User: Which surface does this nanobody cover on its target, rhodanese-like domain-containing protein 17 from Hibiscus syriacus?

Target: MGSLDKRSGSQVVSLDVVETKHLIQSGYVYIDVRTVEEYKKGHVEAEKILNIPYMFNTPEGRVKNPEFLKEVSSFCKENDPLILGCQSGVRSLHATADLLKSGFKNVTNMGGGYLAWTEKGFPINL

Starting nanobody: DVQLQESGGGLVQAGGSLRLSCAASGSTLSKYLVGWWRQAPGKEREFVARITYNGIISLADSVKGRFTISIDSAENTLALQMNRLKPEDTAVYYCFAFRRGDYWGQGTQVTVSS

Computed backbone of the complex, before any changes:
């Protein structure tokens, strides 16, 4: 089931982890927008997976990755089918909106994030 | 754009080892998501091993502890060291790279006899 999350004039589609798993298995690129540290502790099993942090944790707090859009563009074309995920689905919702605003056409948020994925017992890599 | 060519396949007895190599030309492999996939007769292509562009290695459960994946940046090659081979490892092995497009090698046959 997909749902619309409106933000900054863009419509963001969020899908639950069950729907997302099917899309990943059909060849969508999964972009894990969590920190490298979070990714290394375990991540979604996908044939095409990238870890491109949306935010960094610093001693002074969380800061946006200023290279996020450039890094995604270096790997992905405007029309590539992309799914973004983070820990809970919030960072990835914002990242999805940013990508749509910048011209990406087929970008979907994984609602519930990695937490929901692991709660369902879906496959991960370490 | 990158062009990929596998080598190192062949016939080996169960318990033996092979080292597959994937030579890349046209671009530097370290810029790509890279890995190995395999396809046995009558089956769909399946994931074997991957290195993400940030250097993180993942292996399929069926090959963990037996296979090792690495990049040689100086030679611009991706390698798969396959140890303790089983008949179930028999397949065509494909080198794969992803960065603004999917790039596949032609495949190299690995046959493991009992």
């Amino acid at each position: 089931m997909g749902s619309l999350d409106k933000r900054s004039g863009s419509q963001v589609v969020s899908l639950d982890v069950v729907e997302t798993k099917h899309l990943i298995q059909s060849g969508y690129v999964y972009i894990d927008v969590r920190t490298v540290e979070e990714y290394k502790k375990g991540h979604v099993e996908a044939e095409k997976i990238l870890n491109i942090p949306y935010m960094f944790n610093t001693p002074e707090g969380r800061v946006k990755n200023p290279e996020f859009l450039k890094e995604v563009s270096s790997f992905c074309k405007e029309n590539d089918p992309l799914i973004l995920g983070c820990q809970s689905g919030v960072r990835s919702l914002h990242a999805t909106a940013d990508l749509l605003k910048s011209g990406f056409k087929n970008v979907t948020n994984m609602g519930g994030g990695y937490l929901a994925w692991t709660e369902k017992g879906f496959p991960i890599n370490l | 754009d990158v062009q990929l060519q596998e080598s190192g396949g062949g016939l080996v007895q169960a318990g033996g080892s092979l080292r597959l190599s994937c030579a890349a030309s046209g671009s530097t492999l370290s810029k790509y998501l890279v890995g190995w996939w395999r396809q046995a007769p009558g089956k769909e292509r399946e994931f074997v091993a991957r290195i993400t562009y940030n250097g993180i290695i993942s292996l399929a459960d069926s090959v963990k502890g037996r296979f090792t994946i690495s990049i040689d940046s100086a030679e611009n090659t991706l390698a798969l060291q396959m140890n303790r081979l089983k008949p179930e490892d028999t397949a065509v092995y494909y080198c794969f790279a992803f960065r603004r497009g999917d790039y596949w090698g032609q495949g190299t046959q690995v046959t493991v006899s009992s």

Expert: It covers the target's strand residues V29 and K48 to N51, helical patches around Y39 and F75, and nearby loops carrying H43, E47, K77 and N125. Numbering is sequential along each chain, with no antibody scheme. All structures and outcomes here are computed rather than measured, so real binding may differ.

User: The first candidate is N54→Y in CDR2, where the asparagine grazes target V36 and N51. Is it a predicted improvement or a regression?

Expert: Neither; it performs on par, so the starting design remains the current lead. The tyrosine rests against target V36, N51 and P53 and hydrogen-bonds to E71, but the extra contacts bring no evident benefit.

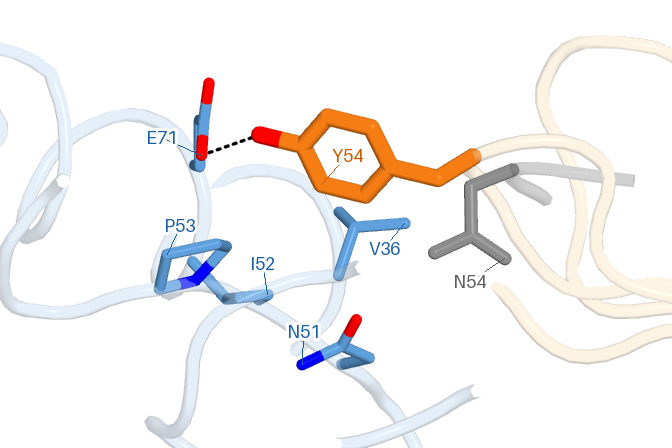
N54→Y, with the old side chain gray, the new one orange, and target V36, N51, P53 and E71 blue. Dashes in these pictures mark polar contacts in a single prediction; the discussion ignores those that don't recur across predictions.

User: D102 in CDR3 forms a salt bridge with target K48. Does D102→E help or hurt?

Expert: Neither, by prediction. Glutamate keeps the bridge, although binder F96 loses touch with K48. Either acid seems able to pair with this lysine.

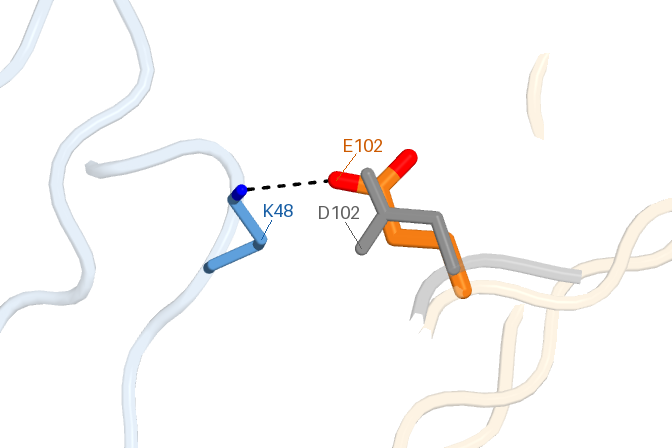
D102→E beside target K48.

User: In CDR2, T52 brushes target Y39 and I49, and N54 brushes target V36 and N51. Is binding enhanced by T52→S/N54→Q?

Expert: Yes, predicted binding is enhanced, and this becomes the current lead. S52 makes no lasting contact, while Q54 hydrogen-bonds to the backbone of target N51. Glutamine's longer reach may be responsible, but neither substitution is tested alone.

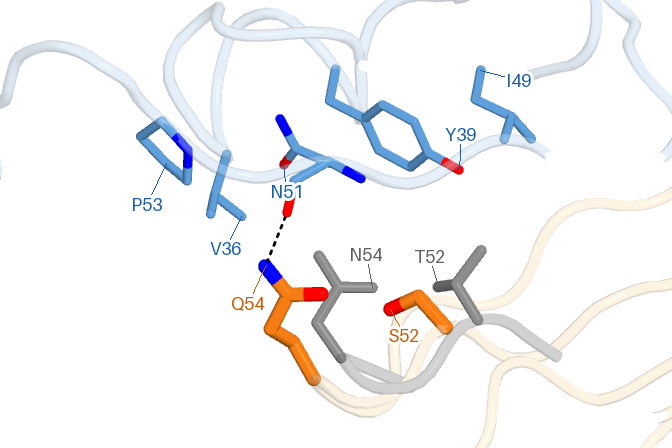
T52→S/N54→Q near target V36, Y39, I49 and N51.

User: L33 in CDR1 touches target K48 and L50. R100 in CDR3 lies along target S74, F75 and K77, hydrogen-bonding to the backbone of S73, F75 and C76. If L33→W/R100→W were the only difference, would binding remain the same?

Expert: No, it is predicted to decrease sharply, and no reliable binding arrangement emerges. Tryptophan probably cannot replace arginine's hydrogen bonding, though bulk at binder position 33 may also contribute.

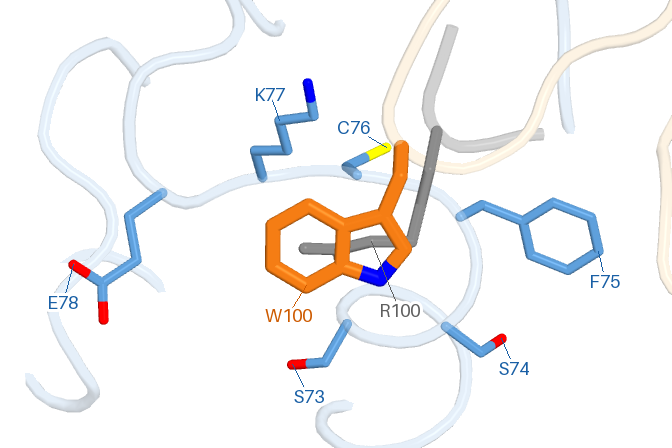
R100→W beside target S73 to E78.

User: With L33→I/I56→G, would the complex be more or less stable? L33 meets target K48 and L50, and I56 in CDR2 covers target V36, Y39 and K40.

Expert: Much less stable, as modelled. I33 touches target L50 and F75, G56 has no steady partner, and binder Y53 loses a hydrogen bond to target E71. Removing nonpolar cover from the helix is a plausible cause, but the two effects cannot be separated.

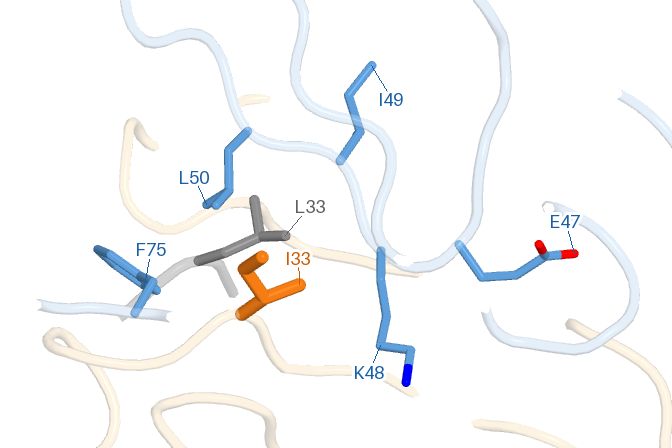
L33→I near target K48, L50 and F75.

User: R99 in CDR3 leans on target S74 and F75. Is R99→W an improvement or a regression?

Expert: A large predicted regression. Tryptophan still touches target F75 and hydrogen-bonds to the S74 backbone, so the contacts do not explain it. Arginine's charge or flexibility may matter.

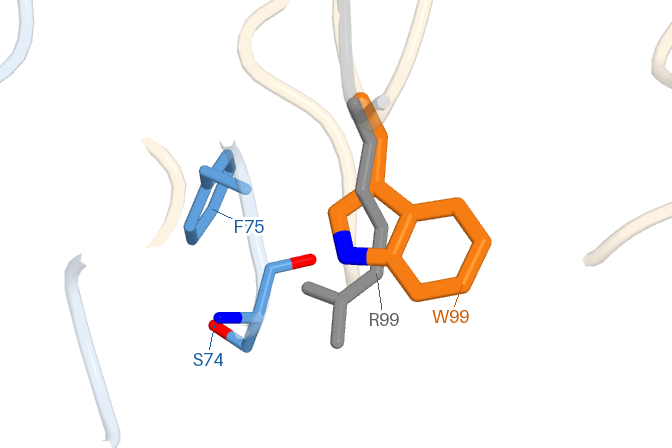
R99→W beside target S74 and F75.

User: L59 in CDR2 only skims target N125 and L126. Does L59→S help or hurt?

Expert: Neither is expected, and the current lead stays. Serine is just as peripheral, which probably explains the tolerance.

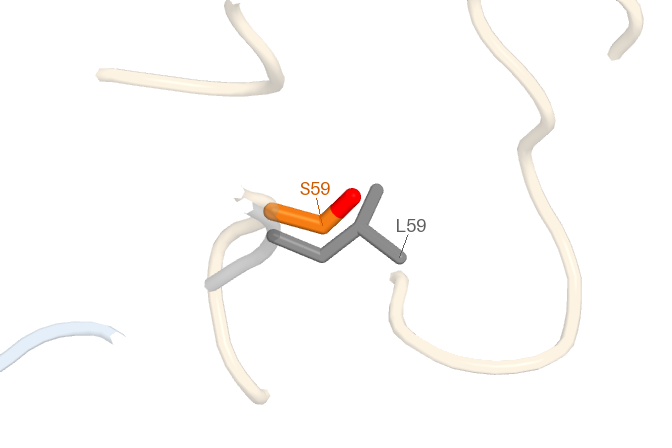
L59→S, with no target residue close enough to draw.

User: Does Y53→P/R100→G enhance binding? Y53 in CDR2 now touches target I52 and F75 and hydrogen-bonds to E71, while R100 holds target S73 to K77.

Expert: No, predicted binding is greatly diminished. The proline keeps only target F75, and binder Q54 loses its bond to target N51. The glycine's backbone bonds to target F75 and K77, but the bonds to S73 and C76 disappear. These combined losses likely outweigh a new bond from binder R99 to target S74.

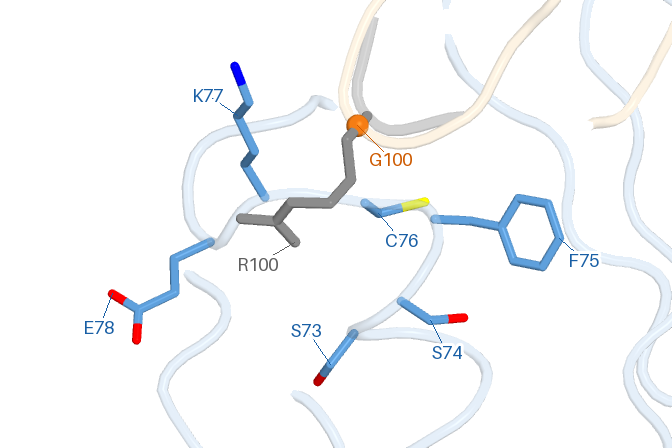
R100→G alongside target S73 to E78.

User: Would binding remain the same with L33→D/R100→V, replacing the leucine on target K48 and L50 and the arginine along target S73 to K77?

Expert: No, it is expected to fall steeply, and the nanobody cannot be placed with confidence. A charge beside nonpolar target L50 could be costly, as could valine's lack of side-chain hydrogen bonds.

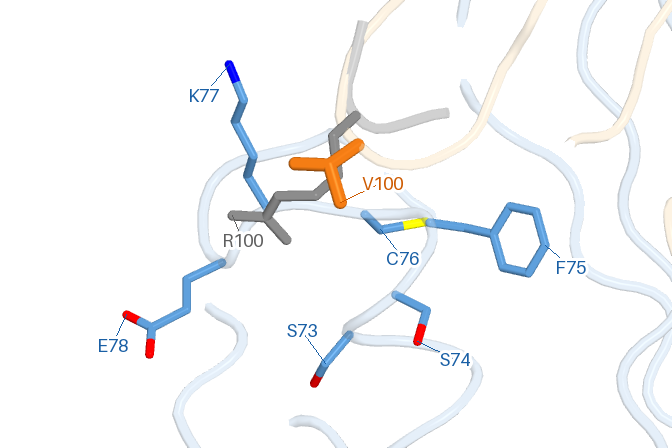
R100→V near target S73 to E78.

User: In CDR1, K31 grazes target F75, and L33 sits against target K48 and L50. Would K31→Y/L33→W make the complex more or less stable?

Expert: Less stable, by prediction. Y31 remains marginal, while W33 spreads over target Y39, I49, L50, N51 and F75. Binder R50 and Q54 lose their bonds to the target backbone, and F96 leaves target K48. The large ring may be displacing its neighbors, though it is not tested alone.

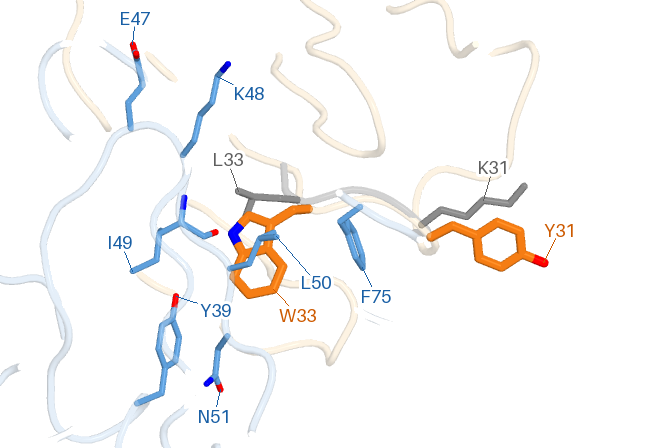
K31→Y/L33→W near target Y39, K48, L50 and F75.

User: Is D102→S, replacing the salt-bridge partner of target K48, an improvement or a regression?

Expert: A large predicted regression, with no dependable model of the complex. Since glutamate is tolerated here and serine is not, the negative charge appears to be what counts.

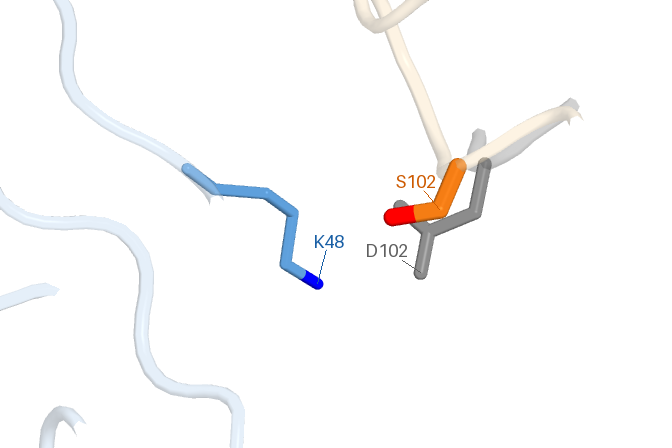
D102→S laid onto the earlier design's pose, beside target K48.

User: Does Y53→S help or hurt? The tyrosine touches target I52 and F75 and bonds to E71.

Expert: It helps predicted binding and joins the current lead. Serine keeps target F75 and hydrogen-bonds to the N51 backbone. Binder S52 now meets target Y39, and Q54 settles against target V36 and N51, suggesting that a smaller residue lets CDR2 sit closer.

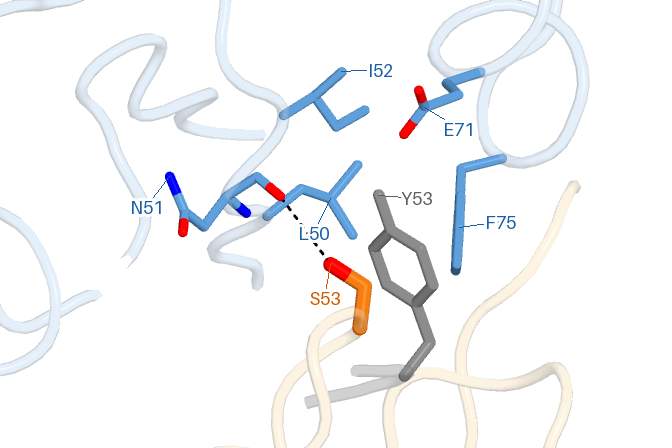
Y53→S among target N51, I52, E71 and F75.

User: Binder K31 hardly reaches target F75. Is binding enhanced by K31→S?

Expert: No, predicted binding is essentially unaltered, so K31 stays. Serine is equally remote, and the position probably contributes little.

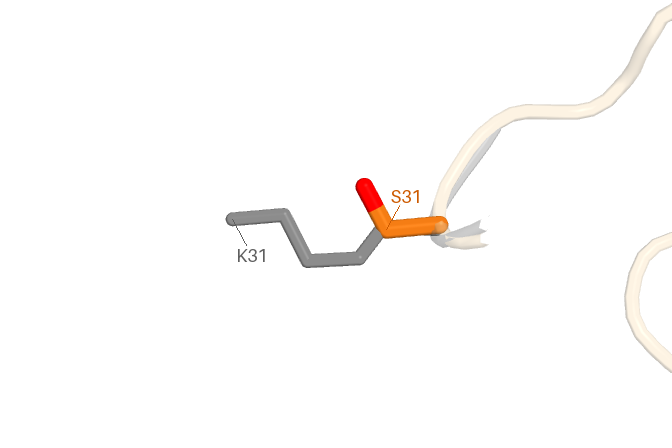
K31→S, with no target residue near enough to show.

User: I56 covers target V36, Y39 and K40, and F98 in CDR3 covers target V29, K48 and L50. Would binding remain the same with I56→Y/F98→P?

Expert: No, a large decrease is predicted, with no trustworthy placement. Proline removes an aromatic contact and may distort CDR3, while tyrosine may crowd the target helix. Either could be responsible.

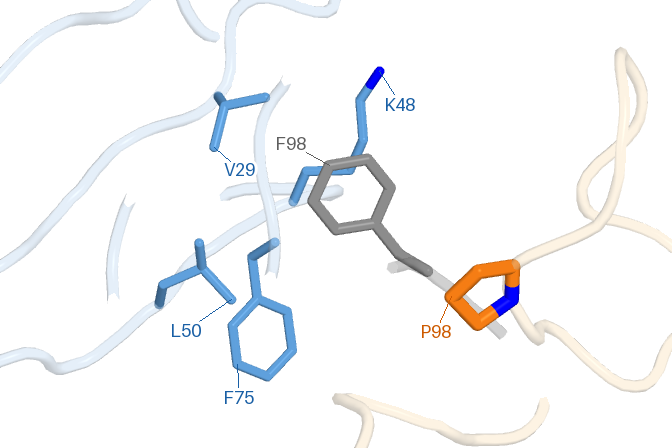
F98→P laid onto the earlier design's pose, near target V29, K48, L50 and F75.

User: In CDR2, S52 touches target Y39, and S58 hydrogen-bonds to target H43. Would S52→L/S58→T make the complex more or less stable?

Expert: More stable, as modelled, and both enter the current lead. L52 lies against target Y39, and T58 trades the hydrogen bond for packing against target H43 and N125. Binder F98 gains target F75, while binder L33, R50 and Q54 shed contacts. Added nonpolar surface may improve the fit, but the credit belongs to the pair.

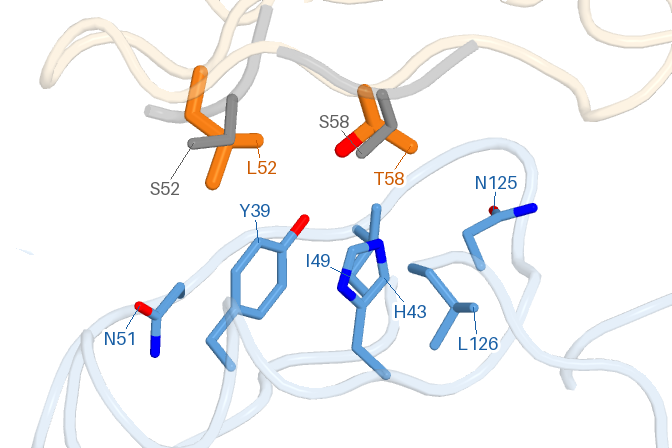
S52→L/S58→T near target Y39, H43 and N125.

User: T58 now meets target H43 and N125, and R100 still holds target S73 to K77. Is T58→V/R100→Y an improvement or a regression?

Expert: A large predicted regression, without a credible bound arrangement. Losing arginine's hydrogen bonds is again a likely cause, though threonine's hydroxyl could matter too.

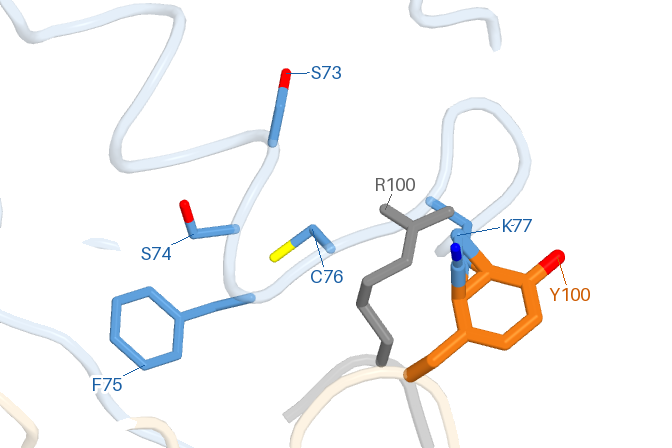
R100→Y beside target S73 to K77.

User: Which design is best overall, and what does this target want from a binder?

Expert: The best carries T52→L/Y53→S/N54→Q/S58→T, all in CDR2. It is predicted to bind far better than the start, with a confidently modelled interface.

Final nanobody: DVQLQESGGGLVQAGGSLRLSCAASGSTLSKYLVGWWRQAPGKEREFVARILSQGIITLADSVKGRFTISIDSAENTLALQMNRLKPEDTAVYYCFAFRRGDYWGQGTQVTVSS

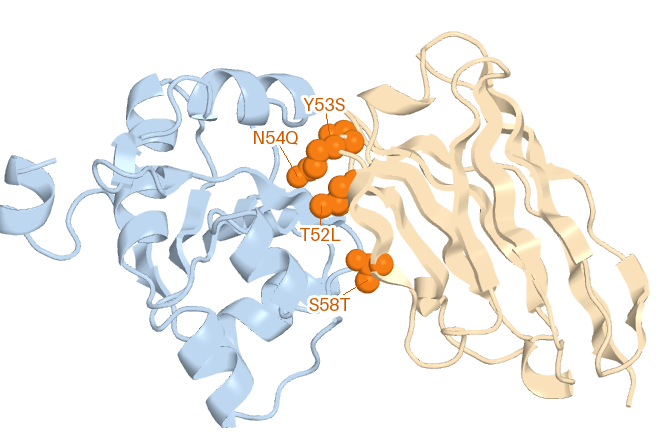
The final complex, with the target pale blue, the binder pale orange and the changed side chains as orange spheres.

In CDR3, the predictions favor an acid at 102 facing target K48, and arginine over tryptophan at 99 against target S74 and F75. They also support keeping binder R100 for its bonds to the target backbone, F98 over target V29 and K48, L33 on target L50, and I56 on the helix around target Y39, although these four are only ever changed in pairs.

In CDR2, they favor a small serine at 53, a glutamine at 54 reaching the target N51 backbone, and leucine at 52 together with threonine at 58 against target Y39 and H43. Binder positions 31 and 59 tolerate serine.

The predictions argue against removing the charge at 102 and, less directly, against bulk or charge at 33 and glycine or proline at contact positions. Large aromatics introduced at this interface bring no predicted gain, even where they touch more of the target.